Interviewer: The target is holo-[acyl-carrier-protein] synthase: MNKIGVDIVNIERISKLNDYAIKRLFNKVEVDKANSITNEKSRVEFLAGRFAAKEALAKALGVGFTKLIPSEIVITNLDSGQPEIKIEGKTLDAYPNLEMQVSISHDYPCAVAVVLVEDLNGKS

The starting antibody Fv is: VH: QVQLVQSGAEVKKPGASVKVSCKASGYIFGFKSIHWVRQAPGQRLEWMGWINIKKERTKYSQKFQGRVTITRDTSASTAYMELSSLRSEDTAVYYCAGPLDDDEDYEILHYWGQGTLVTVSS VL: DIQMTQSPSTLSASVGDRVTITCRASQSIFTFVAWYQQKPGKAPKLLIYDSTEKPSGVPSRFSGSGSGTEFTLTISSLQPDDFATYYCQQVFSTDPTFGQGTKVEIK

Computed backbone of the complex, before any changes:
């Protein structure tokens, strides 16, 4: 059974995150990519998209962030620029059989993400 | 065991400044950061700002920006908080606090000084 | 900035009671909440961080839960030492704010 989640985030929220929150919300891969973006507005928009995607996944699964560790939800881009979403670590241990797709868009002042998820074997 | 020991109570007049000290002991000024939090009588706790001890980088609450200065003296294992242009509503107990973990949980306030009462009256 | 609203403001209870205190954030802060206990004339004491985590030395009767905008501190069996004021704090934004407090009093 496929589940869908959507989240819209005001990009200005992301500019107000403290360093502790950034470290715990984002994977190192995401932080490193963000740090390579020289334009600050673009960097904040990039993070806002990842933030929205993690929220969208939580909504799709109907769970909170005590079982989904945000920094273990990793969004990367394929060579085409298309986003890809994966989970790792303890989050993967809790949800070992997810198949996920993500789409992200932004137009200031908002970023939006949609996540489609199927849990292939988690409900037997 | 880590201890944070603050300077004694102070009485100030409106318009003056106050400088509160916070000395770390039991570990050689071992926190990467020190936070300052105040509490007016019967009121909630208010975060004022913090300092990175090694780099002397500071961040301040928007409410106190422009009036608060946080510094340190590493040779004395001491952090300082100075609040200027004092008003009667600045009467409060001022606490210094250190993080649970300098690397992972540095926004989580685990070690607290005993507090310093600052009274502002005319 | 992010407002933290606690309920109730005051709670009367007896030794042995199960006590529940809630904290609501004005926007989602994931799990980035801490809970503190404060007794009159004393500095706050950290009880819970990251919504559910306990530092060493905090009694097992204290537990935390919640994510997003709603957070709960629970004392499973109130002890005489637990009569105090409890505060939540968001540690999500660059200006971390505290709730207004919940005073737990002897019934």
């Amino acid at each position: 059974m496929n589940k869908i989640g959507v989240d819209i985030v005001n990009i200005e929220r992301i500019s107000k995150l403290n360093d502790y929150a950034i470290k715990r919300l984002f994977n190192k891969v995401e932080v490193d990519k963000a740090n390579s973006i020289t334009n600050e507005k673009s960097r904040v928009e990039f993070l806002a998209g990842r933030f929205a995607a993690k929220e969208a996944l939580a909504k799709a699964l109907g769970v909170g962030f005590t079982k989904l560790i945000p920094s273990e939800i990793v969004i990367t881009n394929l060579d085409s620029g298309q986003p890809e979403i994966k989970i790792e670590g303890k989050t993967l241990d809790a949800y070992p059989n997810l198949e996920m797709q993500v789409s992200i868009s932004h137009d200031y002042p908002c970023a939006v993400a949609v996540v489609l998820v199927e849990d292939l074997n988690g409900k037997s | 065991q880590v201890q944070l020991v603050q300077s004694g109570a102070e009485v100030k007049k409106p318009g003056a400044s106050v400088k509160v000290s916070c000395k770390a002991s039991g570990y050689i000024f071992g926190f990467k950061s020190i936070h300052w939090v105040r509490q007016a009588p019967g009121q909630r706790l208010e975060w004022m700002g913090w300092i990175n001890i090694k780099k002397e980088r500071t961040k301040y609450s928007q409410k106190f920006q422009g009036r608060v200065t946080i510094t340190r003296d590493t040779s004395a294992s001491t952090a300082y908080m100075e609040l200027s242009s004092l008003r009667s509503e600045d009467t409060a107990v001022y606490y210094c606090a250190g993080p649970l973990d300098d690397d992972e949980d540095y926004e989580i306030l685990h070690y607290w000084g005993q507090g310093t009462l600052v009274t502002v009256s005319s | 900035d992010i407002q933290m609203t606690q309920s109730p403001s005051t709670l009367s209870a007896s030794v042995g009671d199960r006590v529940t205190i809630t904290c609501r954030a004005s926007q989602s802060i994931f799990t980035f909440v801490a809970w503190y206990q404060q007794k009159p004339g004393k500095a706050p004491k950290l009880l819970i961080y990251d919504s559910t985590e306990k530092p060493s030395g905090v009694p097992s009767r204290f537990s935390g839960s919640g994510s997003g905008t709603e957070f709960t501190l629970t004392i499973s069996s109130l002890q005489p030492d637990d009569f105090a004021t409890y505060y939540c704090q968001q540690v999500f934004s660059t200006d971390p704010t505290f709730g207004q407090g919940t005073k737990v009093e002897i019934k």

Designer: All structures and binding outcomes here are computed, not measured.

Interviewer: Numbering each chain sequentially, with H: for heavy, L: for light and no prefix for the target, what does L:S28Q/L:F30D/L:S93A do?

Designer: L:F30 nestles among L25, F51, E55, F65 and P70, while L:S28 and L:S93 make backbone hydrogen bonds to R13 and N18, respectively. The variant is predicted to weaken binding greatly, and no reliable pose emerges. Putting a charge in a largely hydrophobic pocket is a plausible cause.

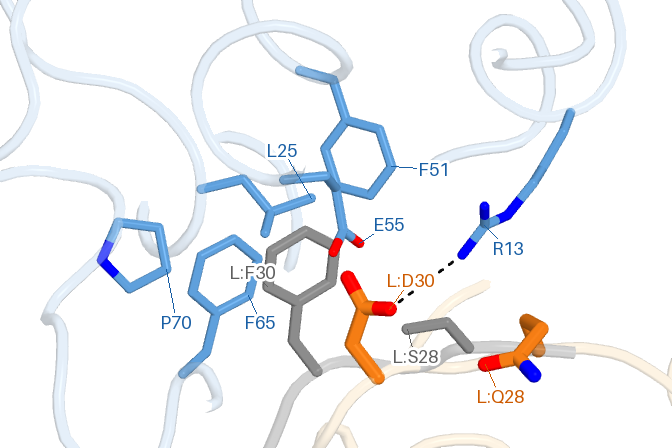
L:F30D and L:S28Q near R13, L25, F51 and F65, with old side chains gray, new ones orange and target residues blue. The close-ups each come from a single predicted structure, whose polar contacts are dashed; the text follows the consensus of the predictions, so the two can differ.

Interviewer: Back on the starting sequence, what about L:F92L/L:T94I?

Designer: L:F92 touches L17, L25 and F51, and L:T94 touches N18; their backbones bond to N18 and K16, respectively. This pair is expected to enhance affinity and becomes the parent sequence. Both bonds persist, leucine contacts L17 and A21 and adds a backbone bond to N18, and isoleucine reaches K16. The fit along this loop may be closer, though heavy-chain contacts also shift.

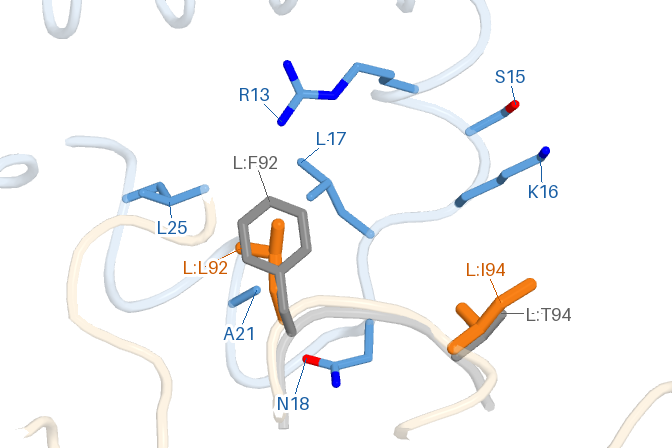
L:F92L/L:T94I beside K16, L17, N18 and A21.

Interviewer: How does H:Y106F/L:L92S/L:S93L fare?

Designer: H:Y106 rests on Y20, L:L92 touches L17 and A21, and L:S93 bonds to N18. The variant scores far below the parent sequence. H:F106 touches D19 and Y20 and L:L93 reaches K16, but L:S92 keeps only a backbone bond, so lost hydrophobic packing probably contributes.

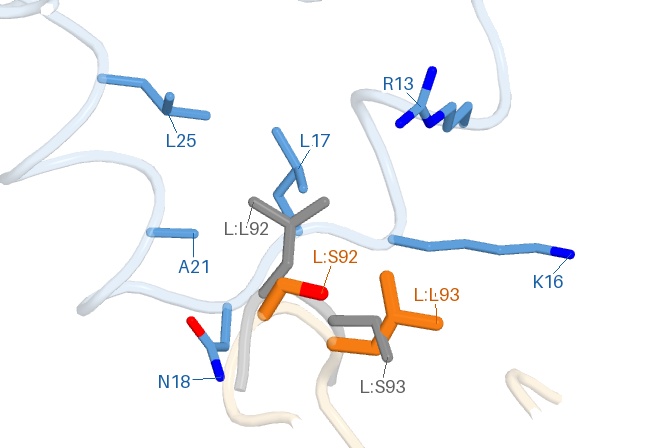
L:L92S/L:S93L beside K16, L17, N18 and A21.

Interviewer: And L:F30A/L:L92Q?

Designer: L:F30 fills its pocket, and L:L92 lies against L17 and A21. Replacing both is expected to hurt badly. Alanine reaches only F65, glutamine loses A21, and the hydrogen bonds from L:Q27 to R13 and L:S67 to F65 disappear. An underfilled pocket may loosen its surroundings.

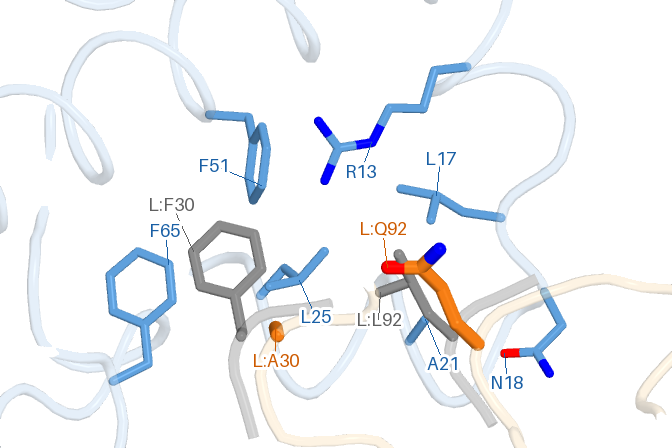
L:F30A/L:L92Q with L17, A21, F51 and F65.

Interviewer: What happens with H:Y106L/H:E107D?

Designer: Both original residues lean on Y20. Predicted binding is about unchanged, and the parent sequence stays. Leucine still contacts Y20, while aspartate only grazes N18 and Y20, suggesting that neither original side chain is essential.

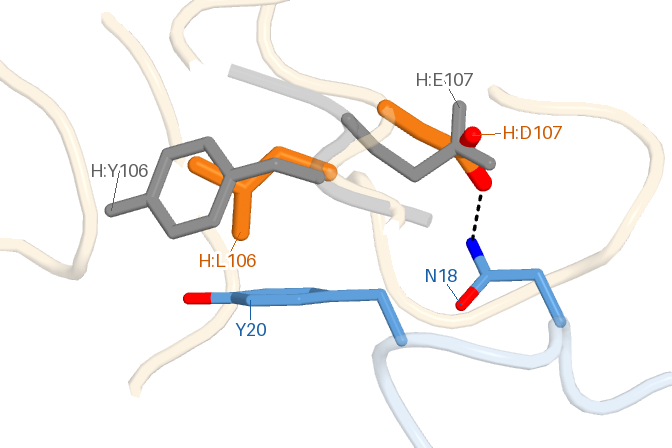
H:Y106L/H:E107D beside N18 and Y20.

Interviewer: What about H:D103A/L:L92V?

Designer: H:D103 forms a salt bridge with K23, and L:L92 covers L17 and A21. These changes are predicted to be severely damaging. Alanine has no lasting contact, and valine retains only a backbone bond to N18. Valine may be too short despite being hydrophobic, but K23 also loses its bridges to H:D103 and H:D105, so the blame is uncertain.

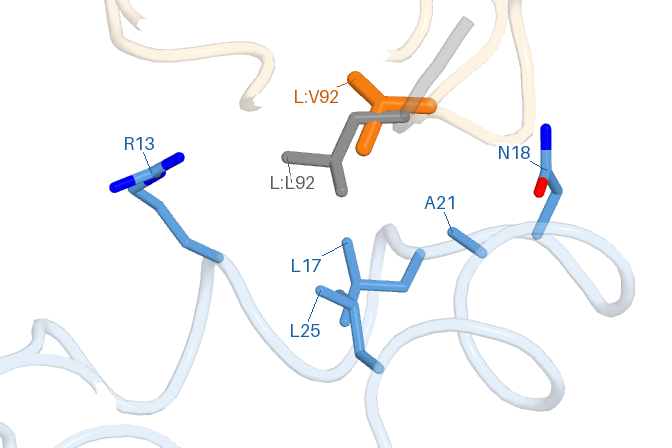
L:L92V near L17, N18 and A21.

Interviewer: How does H:I108L/L:F32L/L:D95A compare?

Designer: H:I108 touches Y20, L:F32 spans Y20, A21, R24 and L25, and L:D95 has no stable partner. The variant is predicted to strengthen binding and is carried forward. H:L108 keeps Y20, L:L32 keeps all but Y20, and L:A95 remains unengaged. With no new contacts and an L:L92 bond to N18 lost, the gain is unexplained.

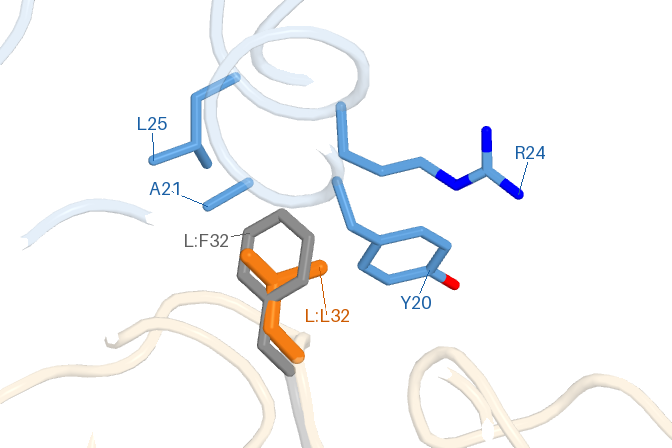
L:F32L with Y20, A21, R24 and L25.

Interviewer: What does L:F30Y/L:S93E do?

Designer: L:F30 occupies the pocket that includes P70, and L:S93 bonds to N18. This variant is expected to reduce affinity. Glutamate keeps that bond and touches K16. Tyrosine hydrogen-bonds to R13 and E55 but loses P70, and L:Q27 lets go of R13. The hydroxyl may gain its bonds at the expense of existing contacts.

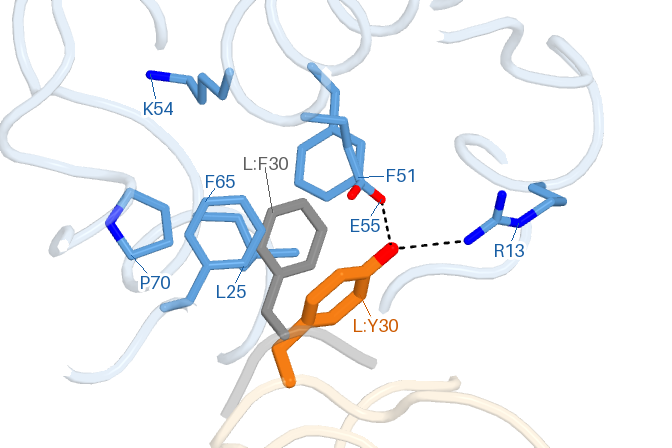
L:F30Y among R13, F51, E55 and P70.

Interviewer: And L:F30Y/L:T31K/L:E53K?

Designer: Beside L:F30 in its pocket, L:T31 rests on F65; L:E53 has no regular target contact. The combination scores below the parent sequence. Tyrosine again bonds to R13 and E55 and loses P70, L:K31 only brushes F65 and T66, and L:K53 finds no partner. Poorer packing around the pocket may be responsible.

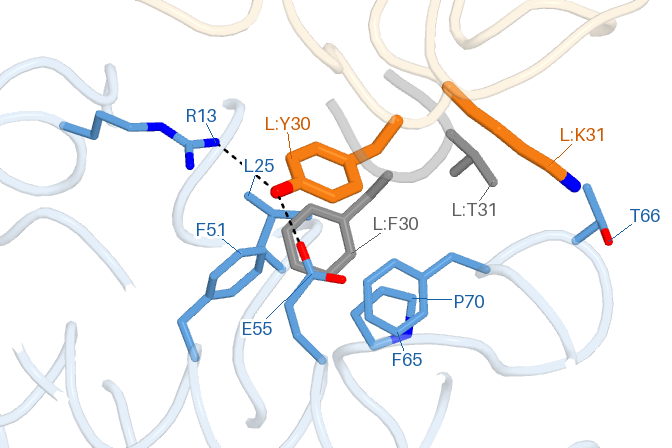
L:F30Y/L:T31K near R13, E55, F65 and T66.

Interviewer: What comes of H:R57E/H:D103E/L:F30Y?

Designer: H:R57 has no consistent contact, H:D103 pairs with K23, and L:F30 sits in the pocket. A large loss of affinity is predicted. H:E57 stays unengaged, and H:E103 trades the salt bridge for a backbone bond. Tyrosine bonds to R13 and E55, while both L:Q27 and L:S28 lose R13. These losses may compound each other.

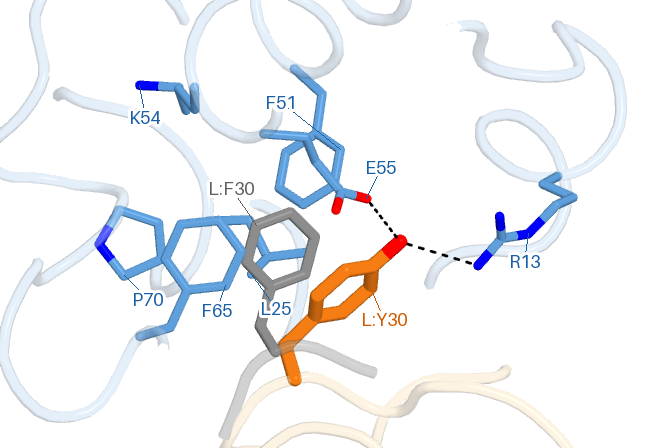
L:F30Y with R13, L25, E55 and F65.

Interviewer: How about L:F30Y/L:V91L/L:S93G?

Designer: L:F30 holds the pocket, L:V91 touches Y20, and both L:V91 and L:S93 make backbone bonds to N18. The variant is predicted to weaken binding. Leucine and glycine preserve those contacts. Tyrosine bonds to E55, but the P70 contact and the L:Q27 bond to R13 vanish again, making it the likeliest cause.

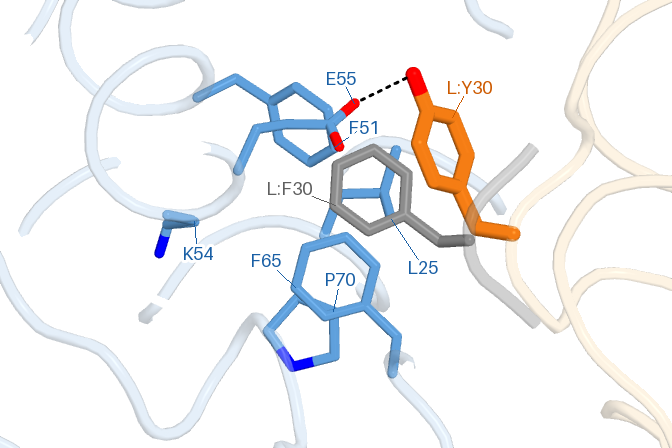
L:F30Y among L25, F51, E55 and P70.

Interviewer: And L:F30Y/L:L32I?

Designer: L:F30 has its usual pocket contacts, and L:L32 touches A21, R24 and L25. The pair is expected to hurt. Isoleucine adds Y20, while tyrosine bonds to R13 and E55 with the same losses as before. That pattern suggests the pocket prefers phenylalanine, although tyrosine never appears as a lone change.

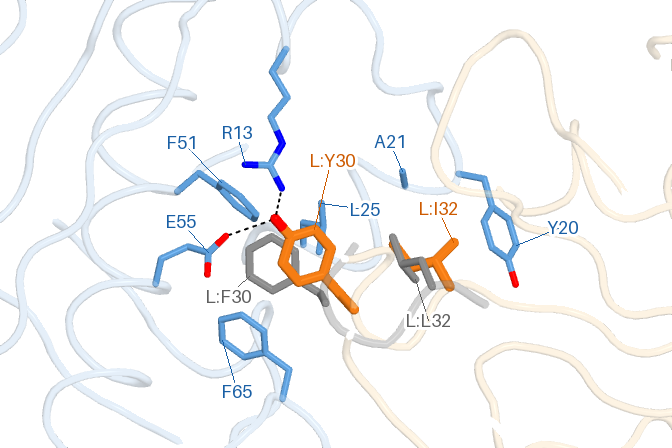
L:F30Y/L:L32I near R13, Y20, L25 and E55.

Interviewer: What does L:V91Y/L:L92F give?

Designer: L:V91 contacts Y20, and L:L92 contacts L17 and A21. This variant scores far below the parent sequence. Tyrosine keeps Y20 and phenylalanine reaches L17, L25 and F51, but H:L108 loses Y20 and L:F30 loses F51. The added rings may crowd their neighbours aside.

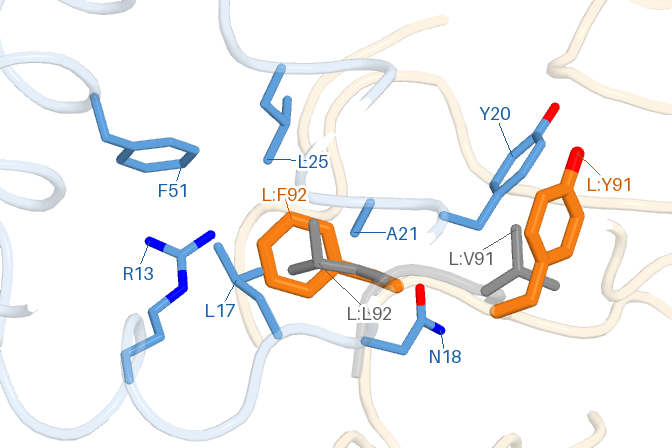
L:V91Y/L:L92F with L17, Y20, L25 and F51.

Interviewer: What about L:F30S/L:S93P?

Designer: L:F30 fills the pocket, and L:S93 bonds through its backbone to N18. The changes are predicted to be highly damaging, and the complex cannot be placed with confidence. Serine probably leaves the pocket empty, while proline, which lacks a backbone NH, may disrupt the loop pairing.

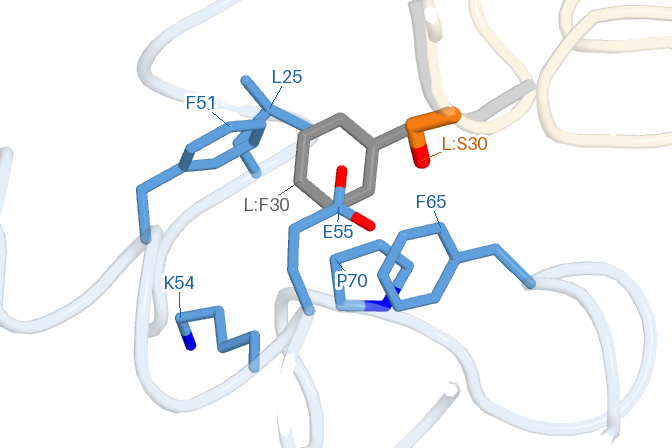
L:F30S with L25, F51, F65 and P70.

Interviewer: And H:Y106G/H:E107W?

Designer: H:Y106 touches Y20, and H:E107 touches N18 and Y20. The pair is predicted to be advantageous and is kept. Glycine makes no lasting contact, while tryptophan lies against N18 and Y20. Its broad ring may cover them better, with glycine providing room, but neither change is isolated.

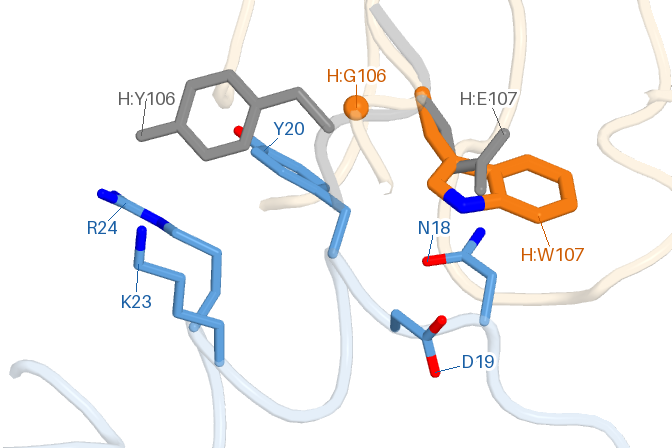
H:Y106G/H:E107W beside N18, D19 and Y20.

Interviewer: Which design comes out best overall?

Designer: The one carrying H:Y106G/H:E107W/H:I108L and L:F32L/L:F92L/L:T94I/L:D95A. It scores far above the start, with a confidently predicted interface: VH: QVQLVQSGAEVKKPGASVKVSCKASGYIFGFKSIHWVRQAPGQRLEWMGWINIKKERTKYSQKFQGRVTITRDTSASTAYMELSSLRSEDTAVYYCAGPLDDDEDGWLLHYWGQGTLVTVSS VL: DIQMTQSPSTLSASVGDRVTITCRASQSIFTLVAWYQQKPGKAPKLLIYDSTEKPSGVPSRFSGSGSGTEFTLTISSLQPDDFATYYCQQVLSIAPTFGQGTKVEIK

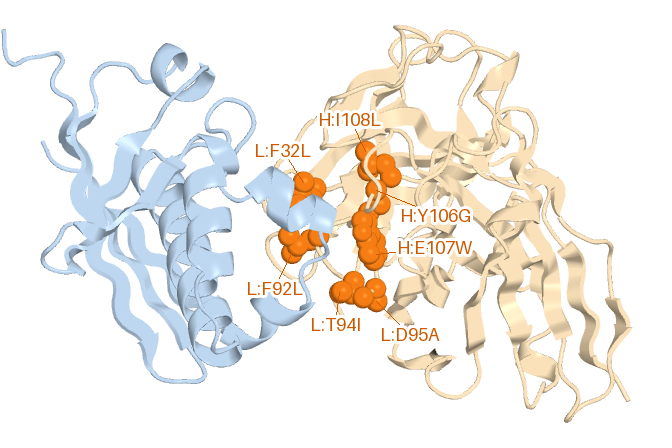
The final complex, with the target pale blue, the binder pale orange and side chains that differ from the start as orange spheres.

Interviewer: What does this target want from a binder?

Designer: The predictions favor a plain aromatic ring, L:F30, in the pocket formed by L25, F51, E55, F65 and P70. Around it, L:Q27 and L:S28 bond to R13, and L:T31 and L:S67 engage F65. They also favor backbone bonding from L:V91 through L:I94 to K16 and N18, with medium-sized hydrophobic side chains: L:L92 on L17, L:I94 on K16, and L:L32 on A21, R24 and L25. H:W107 and H:L108 cover Y20, while salt bridges join L:D50 to R24 and H:R57 to D19. Heavy-chain position 106 appears to need no side chain beside that tryptophan.

The predictions disfavor small, charged or hydroxyl-bearing residues at light-chain position 30, short or polar ones at 92, and paired aromatic rings at 91 and 92. These preferences are inferred from combined changes, but they suggest that new hydrogen bonds help little when existing contacts are lost in exchange.